# Fitting a nanobody to a helical face of a deaminase

This site on an Actinomycetota deaminase mixes hydrophobic side chains with acids and amides, mostly on helices. A binder must cover the greasy patches without leaving the polar groups between them buried and unpaired.

Target sequence: MPFIRAWRYDVSQPVAHYSASYRAGDLLFVSGQLGLADGSLVEGVELQTAQALTNAQGVLMDHGLTLADVVKCTVFMTDIENFSTINSVYADAFGEHRPSRSAIAVKALPLGGLVEIEAIAHISSP

Starting nanobody: QVQLQESGGGLVQAGGSLRLSCAASGSISNILYTGWYRQAPGKEREFVAAIFRSGRTKYADSVKGRFTISRDNAKNTVYLQMNSLKPEDTAVYYCAVLKLTRDLDPYWGQGTQVTVSS

Predicted structure:
Amino acid sequence: MPFIRAWRYDVSQPVAHYSASYRAGDLLFVSGQLGLADGSLVEGVELQTAQALTNAQGVLMDHGLTLADVVKCTVFMTDIENFSTINSVYADAFGEHRPSRSAIAVKALPLGGLVEIEAIAHISSP
Amino acid sequence: QVQLQESGGGLVQAGGSLRLSCAASGSISNILYTGWYRQAPGKEREFVAAIFRSGRTKYADSVKGRFTISRDNAKNTVYLQMNSLKPEDTAVYYCAVLKLTRDLDPYWGQGTQVTVSS
Repeated sequence: MPFIRAWRYDVSQPVAHYSASYRAGDLLFVSGQLGLADGSLVEGVELQTAQALTNAQGVLMDHGLTLADVVKCTVFMTDIENFSTINSVYADAFGEHRPSRSAIAVKALPLGGLVEIEAIAHISSP
Repeated sequence: QVQLQESGGGLVQAGGSLRLSCAASGSISNILYTGWYRQAPGKEREFVAAIFRSGRTKYADSVKGRFTISRDNAKNTVYLQMNSLKPEDTAVYYCAVLKLTRDLDPYWGQGTQVTVSS
């Protein structure tokens, strides 16, 4: 039985370039993550939220950080009626940690995503 | 890592019921959700149901009202109660966990065969 692997969104575009993360002083900026696993969006907003947060965690861990180090999240969604559902999964992933947050409905997200999450984390050691 | 042991599959007549179990052991901290997926011969693996750490559940449209996912925290076991089974439910059913860890690949069980005869 082959494994189905989760992928982090870290693609460079042909006409635009960006990094999965970028360090500026004591802050790490994490690019917005979609609910991608194995190159495809997982089904539905609940699983996409879980997967986006897992993908963000992976980027953070490349820098020795976790979601516990996040100080700001921005949550993009394509339908504001999904807010309570997204919030439930988000709260489950962060547990007792409560970073500052913006949540906003947008017209569309890349690849037809239902949710996208970007983060800023604090680097507590050099 | 996480070890997943599925059980409860078998042969059942249409309209019948089965309960699948997925027992988790080993490194079971930081599990965000546990899910059931299934794969019929010649088809891609598809989502069936998931239960999140909070206890919230999610179902594929094709199984809503017939299948119920639940969790026994004392046994670290997730169950899939499958009622009103149809021949199109025939598949290998896989348990999977997604963890908030450095290793982003889902951890999969070996699968258990469910065969629903008409």

The structures and binding effects described here are computed predictions, not experimental findings. Numbering is sequential along each chain, and all substitutions are in the nanobody.

## Trial 1

Does R53W+T101E make this nanobody a better binder?

Prediction: No, a worse one. In CDR2, R53 hydrogen-bonds to the backbone of target D92, while T101 in CDR3 grazes target Q57 and M61. The variant cannot be placed reliably, so its contacts offer no explanation.

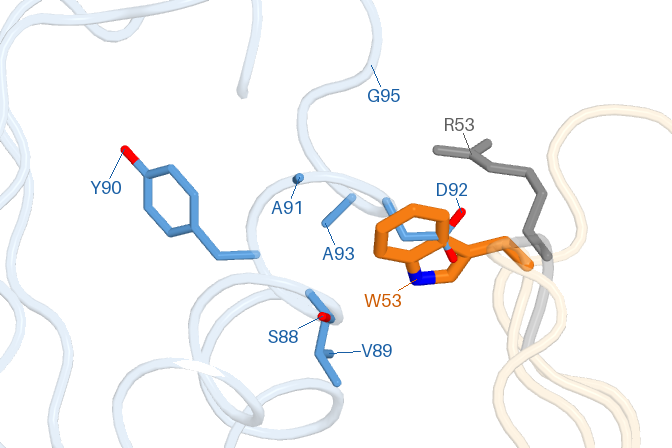
R53W overlaid on the earlier pose near target D92 and A93, with the old side chain gray, the new one orange and target residues blue. These views use one predicted model apiece and draw its polar contacts as dashes; some don't hold up in repeat predictions, and the text doesn't count them.

## Trial 2

Is the L104G variant a stronger or a weaker binder than the current lead?

Prediction: Much stronger. This CDR3 position gives up leucine's contact with target T54 and N55 and gains a backbone hydrogen bond to target Q51. Glycine's small size and flexibility probably let the loop settle closer. L104G is carried forward.

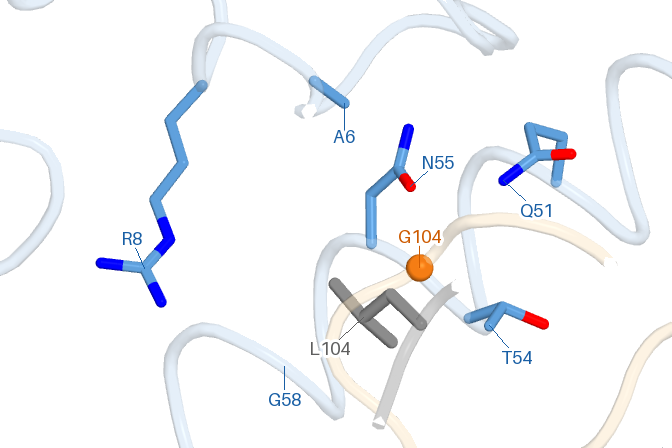
L104G near target Q51, T54 and N55.

## Trial 3

Is the L100I+P106L variant going to bind worse?

Prediction: Yes, worse. In CDR3, L100 rests against target T54 and A93, and its backbone hydrogen-bonds to target Q57. Isoleucine touches target Q57, L67 and A93 but loses that bond and T54, perhaps because it branches nearer the backbone. Binder L98 also leaves target Q51, while position 106 stays peripheral.

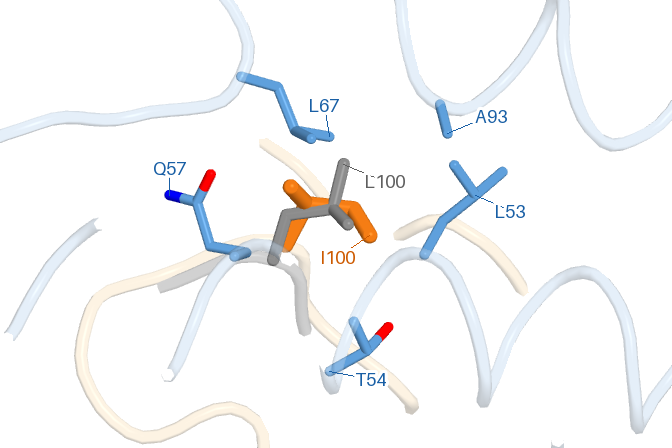
L100I near target T54, Q57, L67 and A93.

## Trial 4

How does R53H alter the interaction?

Prediction: It weakens it. Arginine lies against target D92 and hydrogen-bonds to its backbone. Histidine, shorter and mostly uncharged, only brushes it, and binder L32 loses its D92 contact too. Reach and positive charge probably matter here.

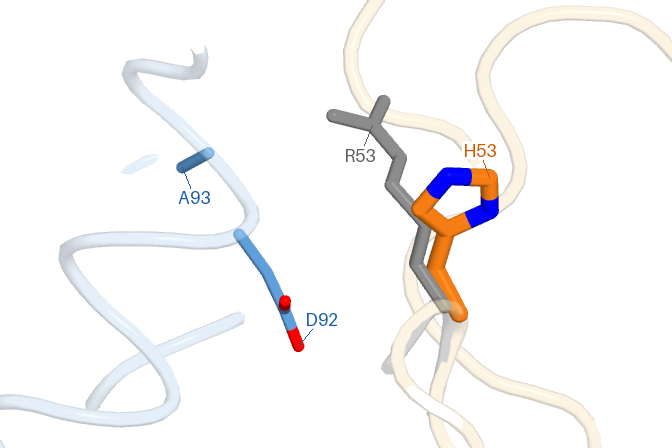
R53H near target D92 and A93.

## Trial 5

Does R53K+L100Q leave binding better or worse?

Prediction: Neither; it looks about equal. Lysine, also long and positive, preserves arginine's contacts with target D92. Q100 loses target T54 but keeps the backbone bond to Q57 and adds a hydrogen bond to the backbone of target A93. The current lead stays.

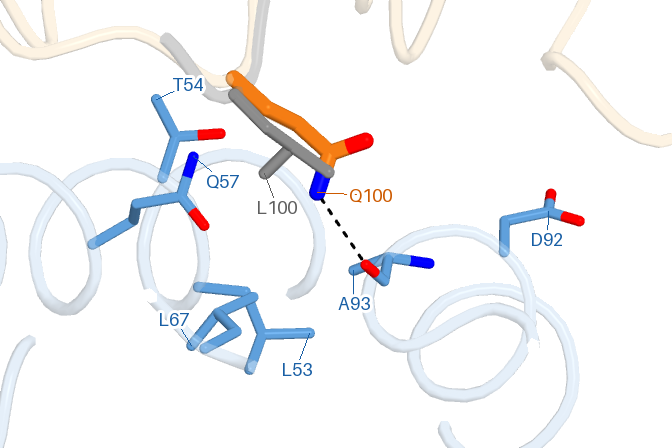
L100Q near target T54, Q57 and A93.

## Trial 6

Does the K58V+D105L variant retain less affinity than the current lead?

Prediction: No, it holds more. In CDR2, V58 still touches target E46 but forfeits lysine's salt bridge. In CDR3, an aspartate hovering near target loop residues, including acidic D38, becomes a leucine nestled against target F3 and R5. That nonpolar contact may outweigh the lost bridge, though neither substitution is tested alone. Both are kept.

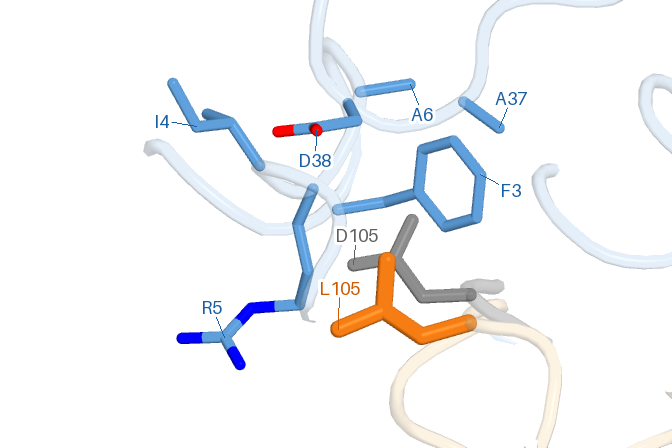
D105L near target F3, R5 and D38.

## Trial 7

Does K99I+L100I make a better binder?

Prediction: No, a much worse one. Position 99 in CDR3 only skims target T54 with either residue. I100 again loses target T54 and the backbone bond to Q57. The repetition casts suspicion on isoleucine, although K99I may contribute.

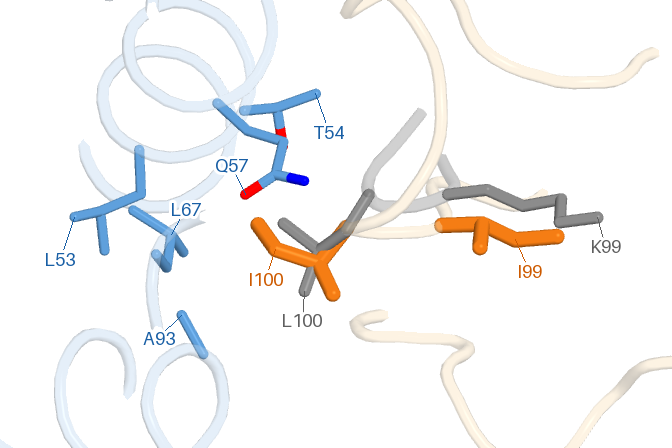
L100I and K99I near target T54, Q57 and L67.

## Trial 8

Which describes the T101L+G104N variant, stronger or weaker binding?

Prediction: Weaker. N104 keeps the backbone bond to target Q51, touches target R8, T54 and N55, and hydrogen-bonds to N55. Position 101 remains marginal. These added contacts do not explain the decline; the loop may need glycine's flexibility, or leucine may be poorly buried.

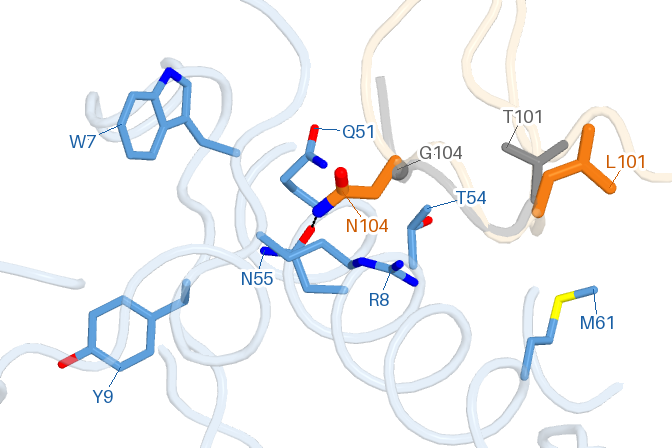
G104N and T101L near target Q51, N55 and M61.

## Trial 9

Will the L105M variant bind worse?

Prediction: No, about equally. Methionine trades leucine's contacts with target F3 and R5 for one with D38, suggesting that this patch accommodates either flexible nonpolar side chain. Leucine stays.

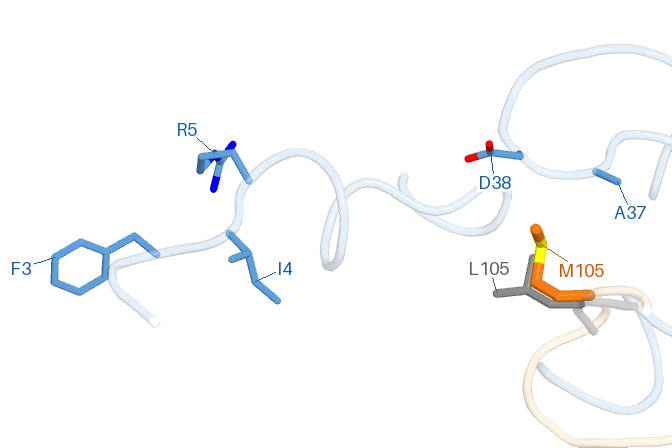
L105M near target F3, R5 and D38.

## Trial 10

What does P106L do to the interaction?

Prediction: It leaves it about the same. Neither residue keeps a lasting contact with the target from this end of CDR3. The current lead is unchanged.

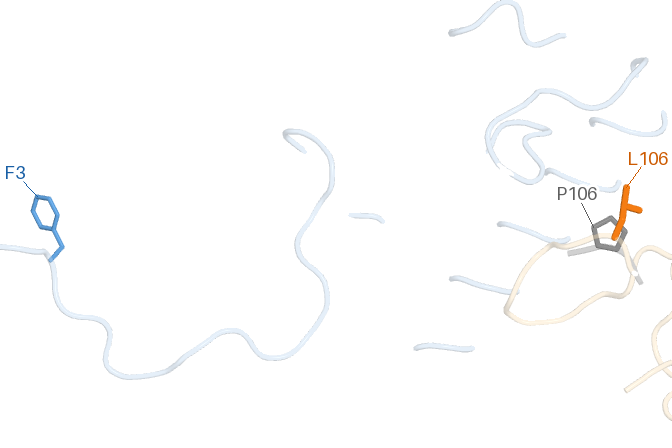
P106L with target F3.

## Trial 11

Is binding better or worse with T101D+D103N?

Prediction: Better. D101, like threonine, only grazes target T54, Q57, G58 and M61. N103 loses aspartate's faint contact with target R5 and R8. The contacts do not explain the gain, which could reflect moving a negative charge along CDR3. Both substitutions are carried forward.

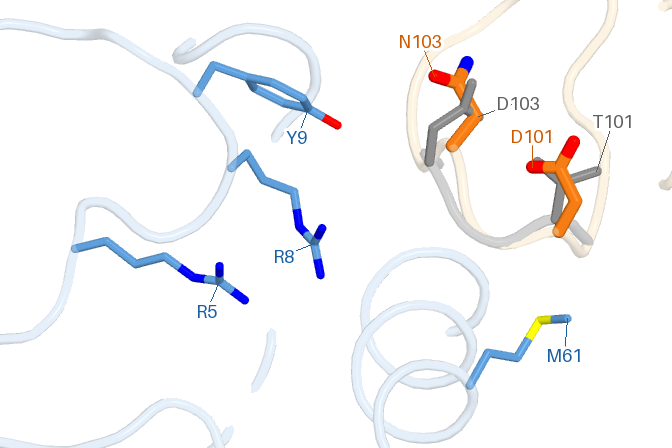
T101D and D103N near target R5, R8 and M61.

## Trial 12

Does the S54L+D101A variant retain less affinity?

Prediction: Yes, less. Binder S54 in CDR2 hydrogen-bonds to target D92 through both backbone and side chain. Leucine keeps the backbone bond but puts hydrocarbon against the acid, and binder R56 loses its hydrogen bond to target S88. A101 remains marginal. The lost polar bonds are a plausible cause, though D101A may share responsibility.

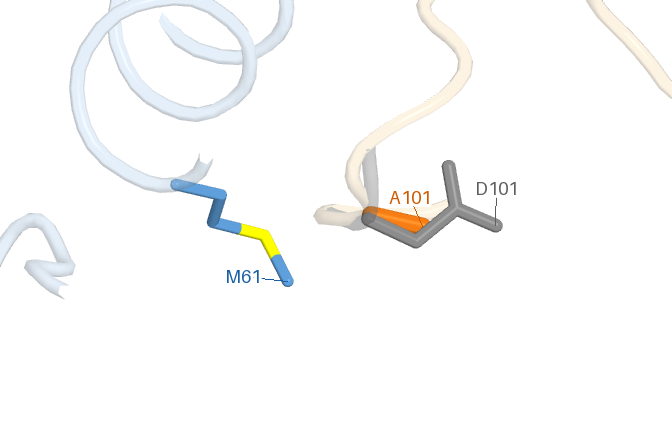
D101A near target M61.

## Trial 13

Does S29D+P106L improve the binder?

Prediction: Yes, it does. Neither D29 in CDR1 nor L106 holds a persistent target contact, and framework F47 loses its contact with target E43, so the gain is unexplained. P106L alone was neutral on an earlier lead, which hints at S29D without proving its role. Both are kept.

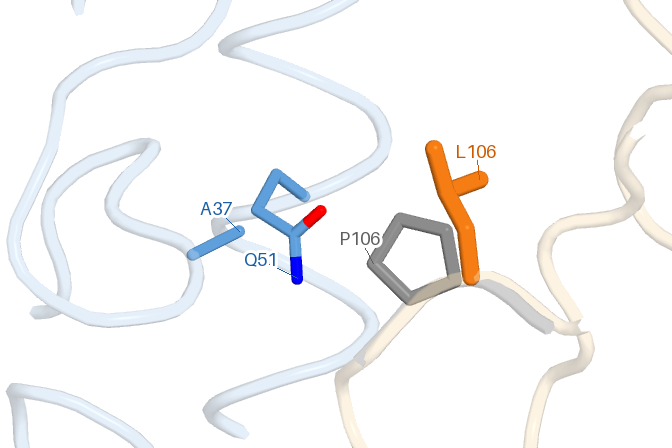
P106L with target A37 and Q51.

## Trial 14

Is the R56S variant a stronger or a weaker binder?

Prediction: Neither; it binds about equivalently. In CDR2, R56 forms a salt bridge with target E46 and a hydrogen bond with target S88, whereas serine only brushes S88. Competition from water may make these bonds worth little. Arginine stays.

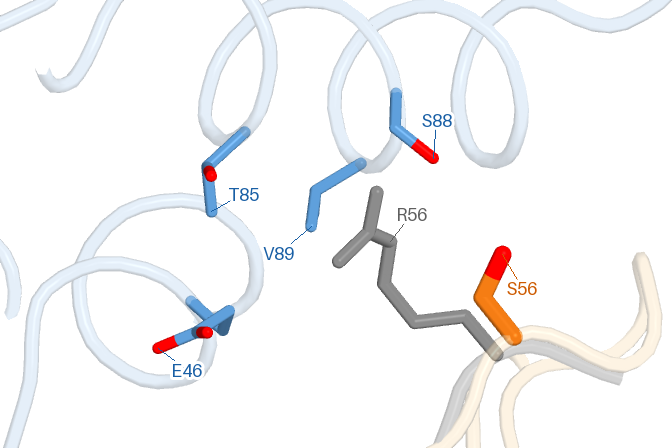
R56S near target E46 and S88.

## Trial 15

Is the L98D+N103R variant going to bind worse?

Prediction: Yes, worse. In CDR3, L98 covers target A50, Q51 and T54, while aspartate engages only T54, adding a hydrogen bond. R103 reaches target G58 and V59 and forms a salt bridge with D62, but the pose shifts, and binder R102 loses its own D62 bridge and its packing against target M61. Lost nonpolar cover and competition between arginines could both contribute.

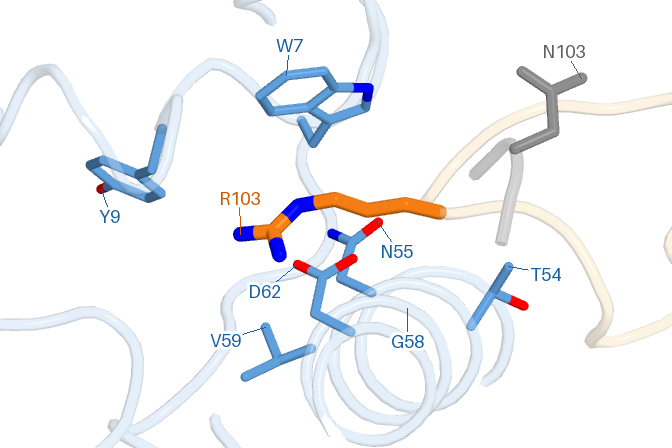
N103R near target G58, V59 and D62.

## Trial 16

How does L98Y+L105W change the interaction?

Prediction: It weakens it greatly. Y98 hydrogen-bonds to target Q51 and T54 but leaves A50. W105 gives up leucine's fit against target F3, R5, A37 and D38, only skimming the last. Binder G104 also loses its bond to Q51, suggesting that one or both rings displace CDR3.

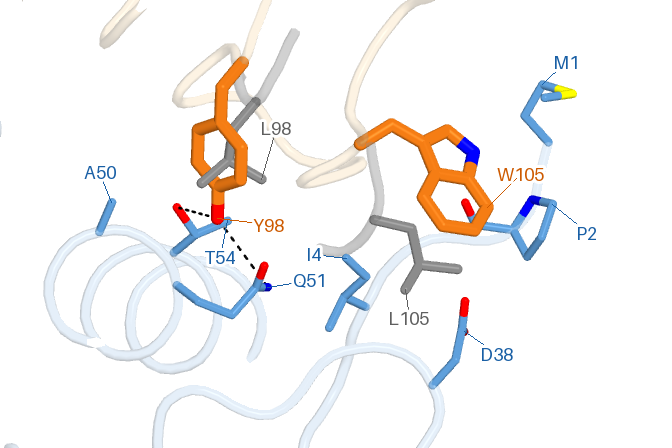
L98Y and L105W near target D38, A50, Q51 and T54.

## What this target wants

The best design, from trial 13, carries S29D+K58V+T101D+D103N+L104G+L105L's parent change D105L+P106L and is predicted to bind far better than the starting nanobody.

Final sequence: QVQLQESGGGLVQAGGSLRLSCAASGSIDNILYTGWYRQAPGKEREFVAAIFRSGRTVYADSVKGRFTISRDNAKNTVYLQMNSLKPEDTAVYYCAVLKLDRNGLLYWGQGTQVTVSS

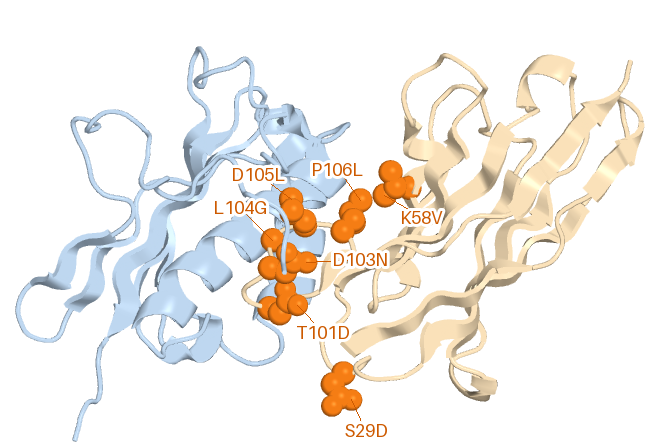
The final complex, with the target pale blue, the nanobody pale orange and substituted side chains as orange spheres.

The predictions favor a CDR3 that lies close to the target helix. Glycine at 104, the only gain traced to a single substitution, bonds through its backbone to target Q51. Leucine suits 98, over target A50, Q51 and T54, and leucine or methionine suits 105, against the target's loops. Position 100 appears to need its backbone bond to target Q57, which leucine and glutamine preserve. R102 engages target M61 and D62.

At target D92, the models favor a long positive side chain at binder 53 and serine at 54. Binder L32, Y33, F47 and F52, never varied, cover the patch around target L47, A50, V89 and A93. Salt bridges from binder 56 or 58 to target E46 each appear dispensable.

The predictions disfavor histidine at 53 and, with less certainty because other substitutions accompanied them, isoleucine at 100, aspartate at 98, arginine at 103 and aromatic rings at 53, 98 or 105.